Tuning an antibody Fv against a nuclear pore complex subunit

The target is a nuclear pore complex subunit from unclassified Bacteroidota: MDVLNLKGTDDTPTIVLNAEEKVFNISGRSLPEDAASFYNPVLTWLDDFATTQSGVAMKFEVKLEYFNTASSKLLLDIFSKLESINSNNGNSVNLEWYYEDDDEDMMEAGEEYSELVELNFTLKQY

The starting Fv, with heavy (HC) and light (LC) chains each numbered sequentially: VH: EVQLVESGGDLVKPGGSLKLSCAASRFPIGRAKMSWVRQTPDKRLEWVATIIVFLDLFYYPDSVKGRFTISRDNAKNTLYLQMSSLRSEDTAMYYCARSFHGALKYWGQGTSVTVSS VL: DVVMTQTPLSLPVSLGDQASISCRSSQSLVNARGENLLHWYLQKPGQSPKVLMYKASNRASGVSDRFSGSGSGTDFTLKISRVEAEDLGVYFCSQSRHPPYTFGAGTKLELK

Structure prediction before any mutation:
Amino acid sequence: MDVLNLKGTDDTPTIVLNAEEKVFNISGRSLPEDAASFYNPVLTWLDDFATTQSGVAMKFEVKLEYFNTASSKLLLDIFSKLESINSNNGNSVNLEWYYEDDDEDMMEAGEEYSELVELNFTLKQY
Amino acid sequence: EVQLVESGGDLVKPGGSLKLSCAASRFPIGRAKMSWVRQTPDKRLEWVATIIVFLDLFYYPDSVKGRFTISRDNAKNTLYLQMSSLRSEDTAMYYCARSFHGALKYWGQGTSVTVSS
Amino acid sequence: DVVMTQTPLSLPVSLGDQASISCRSSQSLVNARGENLLHWYLQKPGQSPKVLMYKASNRASGVSDRFSGSGSGTDFTLKISRVEAEDLGVYFCSQSRHPPYTFGAGTKLELK
């Protein structure tokens, strides 16, 4: 599988999706003007993973300082694709949701996502 | 101190419409899960609408689905409940509330709605 | 819809008594993380409900340690070790596991 490696900006997160090295990470700030266009490569990559990979234990890390409503919807789409990966081809997904010690809103966002999809969510304070 | 202040409750005729407001202070509603809960005259509590604001995701029980619409204005930090096709069984005190760990931690004082001929 | 059944509906007590309130759900309230999405509220006369316990056994901030919650799955209990006058009112349980979210009918804690 090709590696997806998007360099972050002040308004867009860093994204690394590497099946060979088993690196699956979204980090930084998510304020894209067009969230659908920004995240479409991620959704496509996950679709390709779902059809080509098997027996993978995926640790998917999300460490966002902030995200807007449009990004929130695309993150749910991403987590729904991860849910499908977790259910098929002997794959498993552990999602790690990071939040800062004093960021109650980010912690609660992780809890809400964990109730919307059937994934193993680990809420990690840093 | 988190505050929620409901307004817009009134006496309305069956079949009528009413829009309730909930002004929030000391937290941004744009990152919250917000609900409307009503207490009927017999003191029973009924959940009537929820919005996960950061997802624009909405939930309603069948008793109000299609008649009630929860919405918000993040710039005004205000939650709304648009009620239509009102019935006598919609008579209640209406509370706005914010979730924390799935529970409703913050509640307003309520606004009274009476649906009567 | 998940039905929440509280017992008793009325609980007369003397001050200083121990009190116990039951809440049973028609479906399991356990989420994928092993947490019970069952919550307790107290409503005093003329006031809005106030959260006492969340996720079955966690006391909300500022709630006396005289209150404790227990149970799992479908059966839950709220206990008050020593009833004080400020504890009088109506206790509600609720669930947030399965939309539509639902409340119990309430338990009125009142003086004998």

Nothing here is measured: every structure and every outcome is a computed prediction.

Problem, round 1. With the starting design as the template, how is predicted binding affected by the replacements HC K33H, HC R98E, LC R33W and LC K55H?

Solution. Very negatively. The template has salt bridges from HC Lys33 to target Glu112, HC Arg98 to target Asp105 and Glu108, and LC Lys55 to target Glu111, while LC Arg33 rests on target Leu123. The variant cannot be placed reliably. Removing so much positive charge opposite an acidic helix is the likely cause, though no single replacement can be blamed.

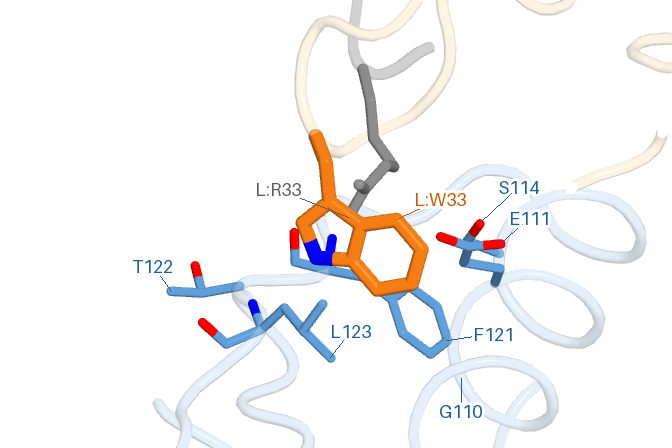
LC R33W near target Ser114, Phe121 and Leu123, with the old side chain gray, the new one orange and the target's residues blue. The close-ups each come from a single predicted structure, whose polar contacts are dashed; the text follows the consensus of the predictions, so the two can differ.

Problem, round 2. Does the HC A103S variant show enhanced predicted affinity over the template?

Solution. No, comparable, and the template stays. Neither side chain at this CDR-H3 position makes lasting contact with the target, so the added hydroxyl seems to have nothing to offer.

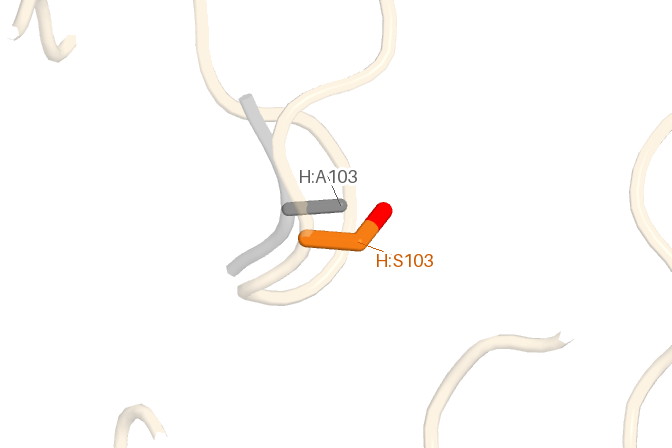
HC A103S, with no target residue close enough to draw.

Problem, round 3. Do HC V53S, HC Y59R, LC N31Y and LC R33K strengthen the binder's hold?

Solution. No, predicted binding gets much weaker. In CDR-L1, LC Tyr31 exchanges asparagine's hydrogen bond to target Glu115 for bonds to target Ser114 and the nearby backbone. LC Lys33 leaves target Leu123 for the backbone of Phe121. The two HC positions have little or no target contact before or after. These contacts do not explain the loss.

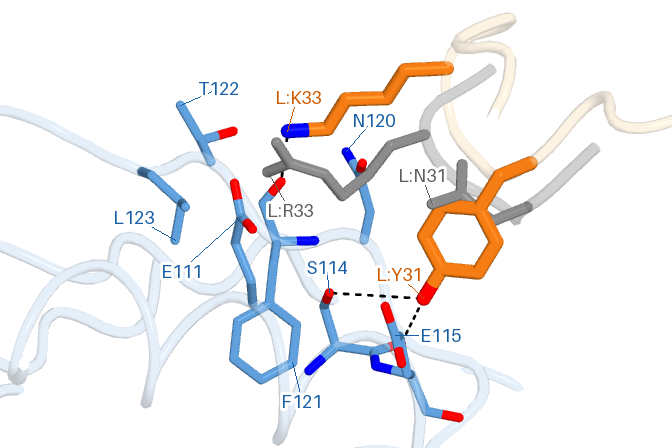
LC R33K and N31Y near target Ser114, Glu115 and Phe121.

Problem, round 4. Does the HC K33Y variant bind more tightly than the template?

Solution. No; computed binding is far weaker. HC Lys33, in CDR-H1, lies against target Glu112 and pairs with its charge. Neutral tyrosine cannot form that salt bridge, and no dependable pose emerges. The lysine looks like an anchor, which also fits round 1.

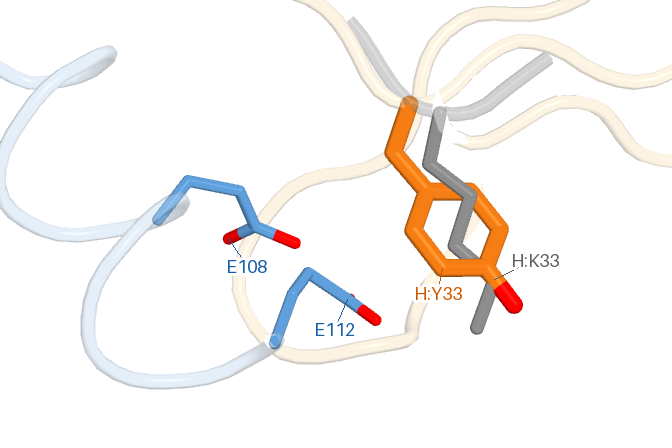
HC K33Y near target Glu108 and Glu112.

Problem, round 5. Does the Fv bind better with HC I52P, HC L55G, HC S99Y and LC R33H?

Solution. No, it is predicted to bind far worse. Glycine gives up the packing of HC Leu55 against target Ser72, Leu76 and Tyr113, and HC Pro52 may reshape the same CDR-H2 loop. The pose shifts, and HC Lys33 loses target Glu112. New contacts from HC Tyr99 to target Glu108 and from LC His33 to target Ser114 and Asn120 apparently cannot compensate.

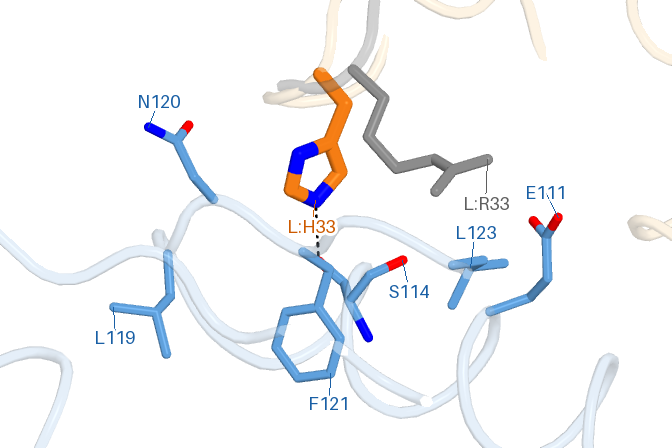
LC R33H near target Ser114, Asn120 and Leu123.

Problem, round 6. Would you expect the HC G102L variant to bind more tightly or more loosely than the template?

Solution. More tightly, by prediction, and it becomes the template. Glycine at this CDR-H3 position has no lasting target contact, whereas leucine lies against target Glu111 and Glu115. Nearby, HC Phe100 gains target Met107, while HC His101 stops packing against target Glu111. Glutamate has a nonpolar stem beneath its charged tip, which probably explains how leucine suits an acidic patch.

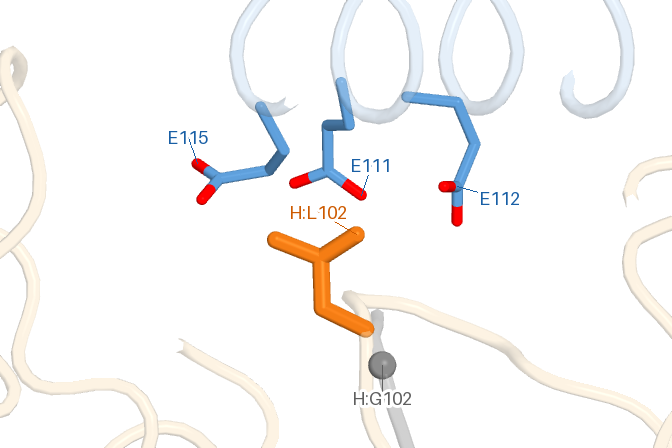
HC G102L near target Glu111, Glu112 and Glu115.

Problem, round 7. How is modelled binding affected by HC F54Y, HC L55R, HC F100L and LC R33K?

Solution. It falls sharply. HC Tyr54 keeps target Phe67 and Ala109 but loses Glu112 and Tyr113, and HC Arg55 trades target Ser72 and Leu76 for Leu116. HC Leu100 lets go of target Glu108, and LC Lys33 of target Phe121 and Leu123. Polar groups may fit poorly on the largely hydrophobic patch beneath CDR-H2, but their effect is not isolated.

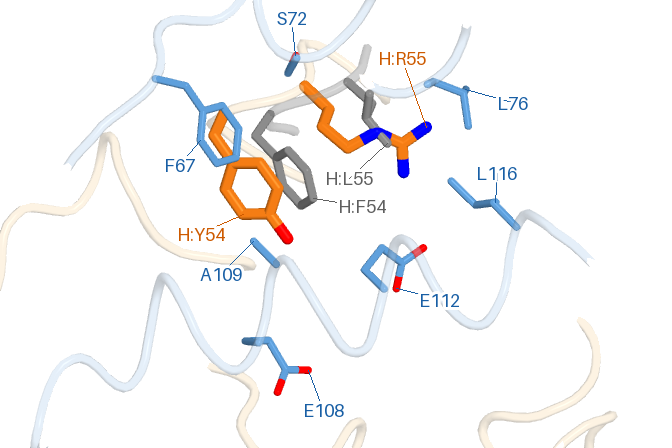
HC F54Y and L55R near target Phe67, Ser72, Leu76 and Glu112.

Problem, round 8. Does a variant with HC R31Y, HC F100W, LC R33W and LC R97Y show enhanced affinity?

Solution. No, predicted affinity is greatly diminished. HC Tyr31 adds contact with target Phe67, but HC Trp100 keeps only target Glu104, dropping Met107 and Glu108. LC Trp33 moves from target Phe121 and Leu123 to Leu119 and Asn120, while LC position 97 stays peripheral. HC Arg98 also loses its bridge to target Glu108. Removing three arginines may weaken attraction to this acidic surface.

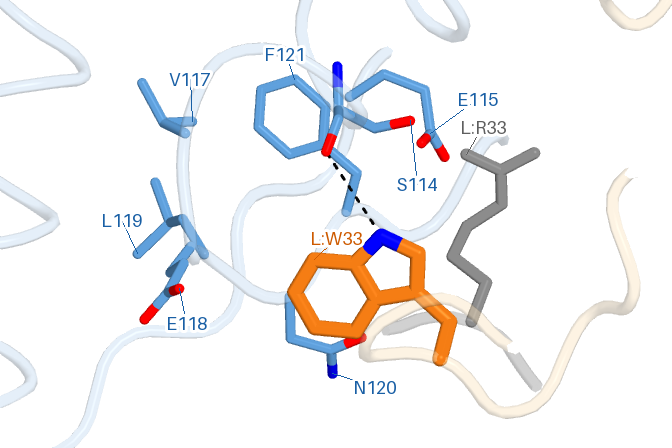
LC R33W near target Ser114, Leu119 and Asn120.

Problem, round 9. Does LC R33Q strengthen the binder's hold on the target?

Solution. No, computed binding stays roughly where it was, and the template is unchanged. Glutamine keeps target Phe121, gives up Ser114 and Leu123, and hydrogen bonds to the backbone of Leu119. Elsewhere, LC Arg97 gains a salt bridge to target Glu118 as HC Asp56 loses its bridge to target Lys73. The exchanges seem to balance.

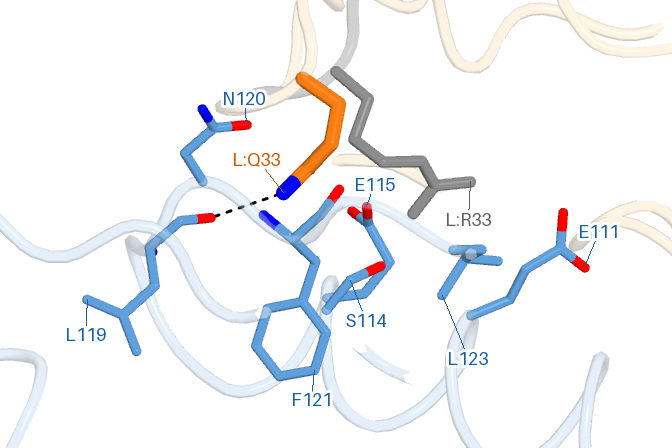
LC R33Q near target Ser114, Leu119, Phe121 and Leu123.

Problem, round 10. Does the HC F54L variant bind more tightly than the template?

Solution. No; predicted binding is weaker. Leucine retains target Phe67 and the backbone hydrogen bond to target Ser72, but misses target Ala109, Glu112 and Tyr113. Neighbouring HC Leu55 also loses target Leu76. Hydrophobicity alone seems insufficient here without the reach of the ring.

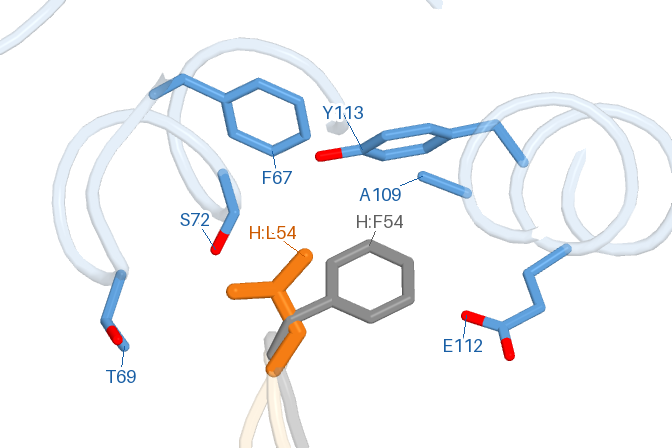
HC F54L near target Phe67, Ser72, Ala109 and Tyr113.

Problem, round 11. Does the Fv bind better with HC R31N, HC F100E, LC A32F and LC R33Q?

Solution. Yes, better in the prediction, and all four enter the template. Where alanine only grazes target Leu119, LC Phe32 covers the target loop from Glu118 to Asn120. LC Gln33 hydrogen bonds to the target backbone at Leu119 and Phe121, and HC Asn31 to target Asp105. HC Glu100 sits near target Glu104 and Glu108 despite their like charges. Since LC R33Q alone is neutral, the new ring is a plausible contributor, though unproven.

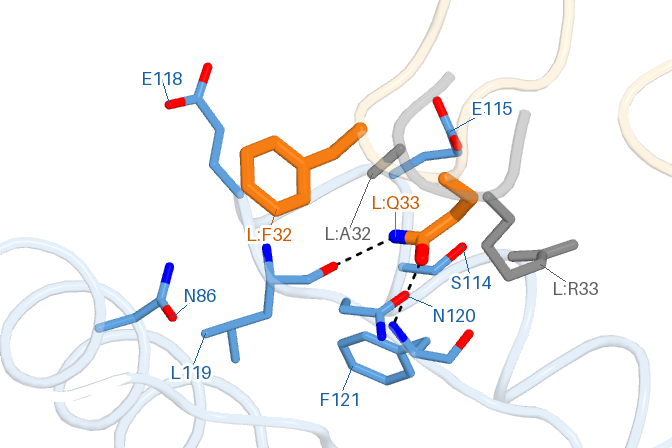
LC R33Q and A32F near target Glu118, Leu119, Asn120 and Phe121.

Problem, round 12. Would you say a variant with HC L55D, HC R98H, LC Q33L and LC K55R binds more tightly or more loosely?

Solution. Far more loosely, as modelled. The Fv adopts a different pose, with LC Leu33 on target Ser72 and Tyr113, formerly the partners of HC Leu55. HC Asp55 and His98 make no lasting contact, and LC Arg55 lacks lysine's bridge to target Glu111. The cost of burying aspartate on a hydrophobic patch may help drive the rearrangement.

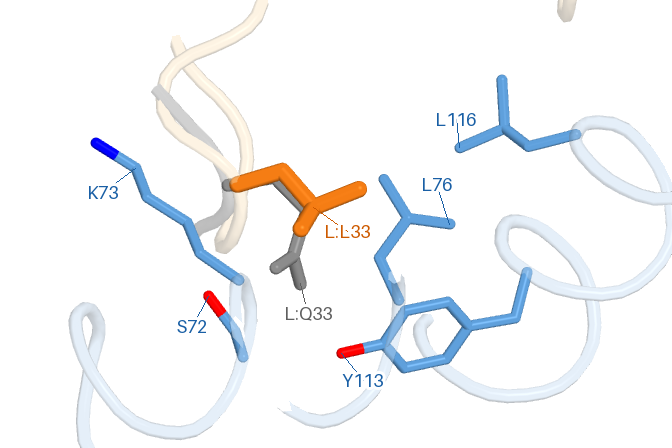
LC Q33L near target Ser72, Lys73 and Tyr113, with the old binder laid onto the new pose.

Problem, round 13. How is predicted binding affected by HC I52M, HC L57V, HC L102E and LC K55W?

Solution. Very negatively. No reliable pose is found, so only the template offers clues. HC Ile52 and Leu57 merely brush the target, but HC Leu102 lies on target Glu111 and Glu115, and LC Lys55 pairs with target Glu111. Adding an acid there while removing the lysine probably turns attraction into repulsion.

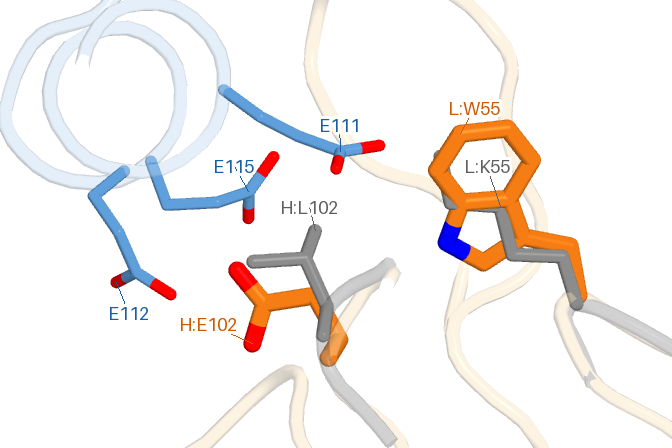
HC L102E and LC K55W near target Glu111, Glu112 and Glu115, with the variant laid onto the template's pose.

Problem, round 14. Does the HC L55F variant show enhanced affinity over the template?

Solution. No, computed affinity is diminished. HC Phe55 keeps target Ser72 and Tyr113 and adds Ala109, Glu112 and Leu116. However, HC Phe54 loses target Ala109, Glu112 and Tyr113, moving toward Asn68 and Thr69. The rings appear to compete for one site, so one residue gains at its neighbour's expense.

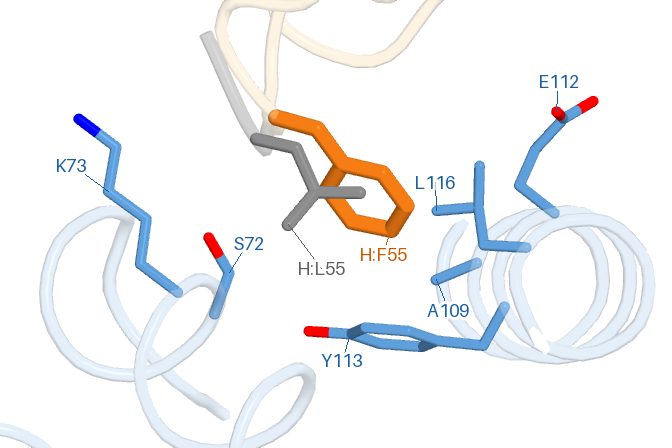
HC L55F near target Ser72, Ala109, Glu112 and Tyr113.

Problem, round 15. Do HC G30E, HC A32R, LC N36S and LC P99L strengthen the binder's hold?

Solution. Yes, they strengthen predicted binding, and all are kept. None of these positions has lasting target contact beforehand, and afterward only HC Arg32 does, forming salt bridges from CDR-H1 to target Glu104 and Asp105. HC Ile52 also settles against target Leu116. The charge pairing is the likeliest explanation, although the other replacements may act indirectly.

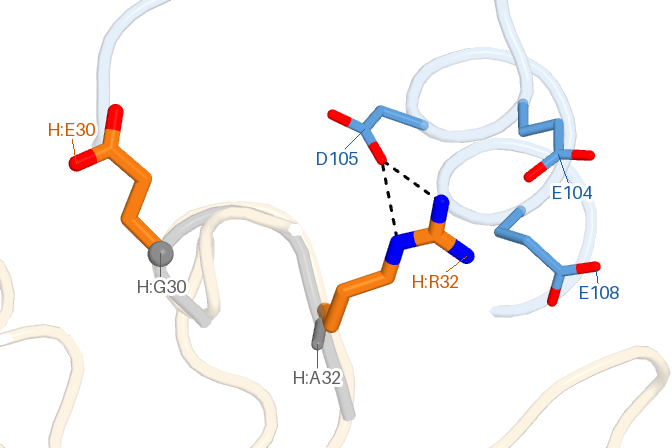
HC A32R and G30E near target Glu104, Asp105 and Glu108.

The best design combines rounds 6, 11 and 15 and is predicted to bind far better than the start: VH: EVQLVESGGDLVKPGGSLKLSCAASRFPIENRKMSWVRQTPDKRLEWVATIIVFLDLFYYPDSVKGRFTISRDNAKNTLYLQMSSLRSEDTAMYYCARSEHLALKYWGQGTSVTVSS VL: DVVMTQTPLSLPVSLGDQASISCRSSQSLVNFQGESLLHWYLQKPGQSPKVLMYKASNRASGVSDRFSGSGSGTDFTLKISRVEAEDLGVYFCSQSRHLPYTFGAGTKLELK

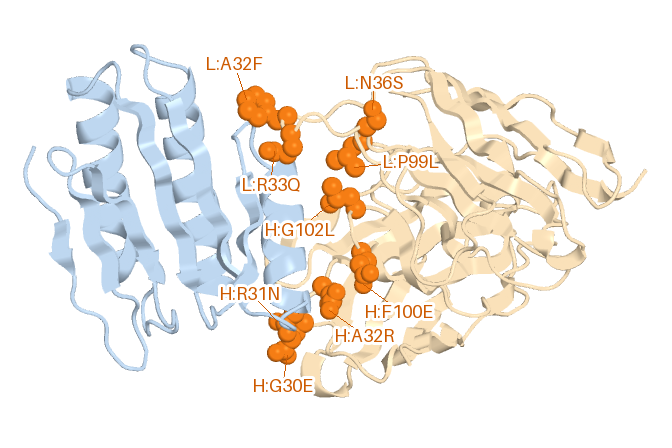
The final complex, with the target pale blue, the binder pale orange and side chains that differ from the start as orange spheres.

The predictions favor positive charges along the target's acidic helix: HC Arg32 for Glu104 and Asp105, HC Lys33 for Glu112, and LC Lys55 for Glu111. They also favor well-fitted nonpolar side chains, with HC Phe54 and the smaller HC Leu55 around target Tyr113, HC Leu102 on target Glu111 and Glu115, and LC Phe32 on the loop around target Leu119. HC Asn31, HC His101, LC Asn31 and LC Gln33 supply hydrogen bonds.

Single replacements give the clearest support to HC Lys33, Phe54, Leu55 and Leu102. The predictions argue against removing that lysine, shrinking HC Phe54 or placing a second ring at HC position 55. Less directly, they discourage glycine or a charge at HC position 55, an acid at HC position 102, and stripping away several positive charges at once.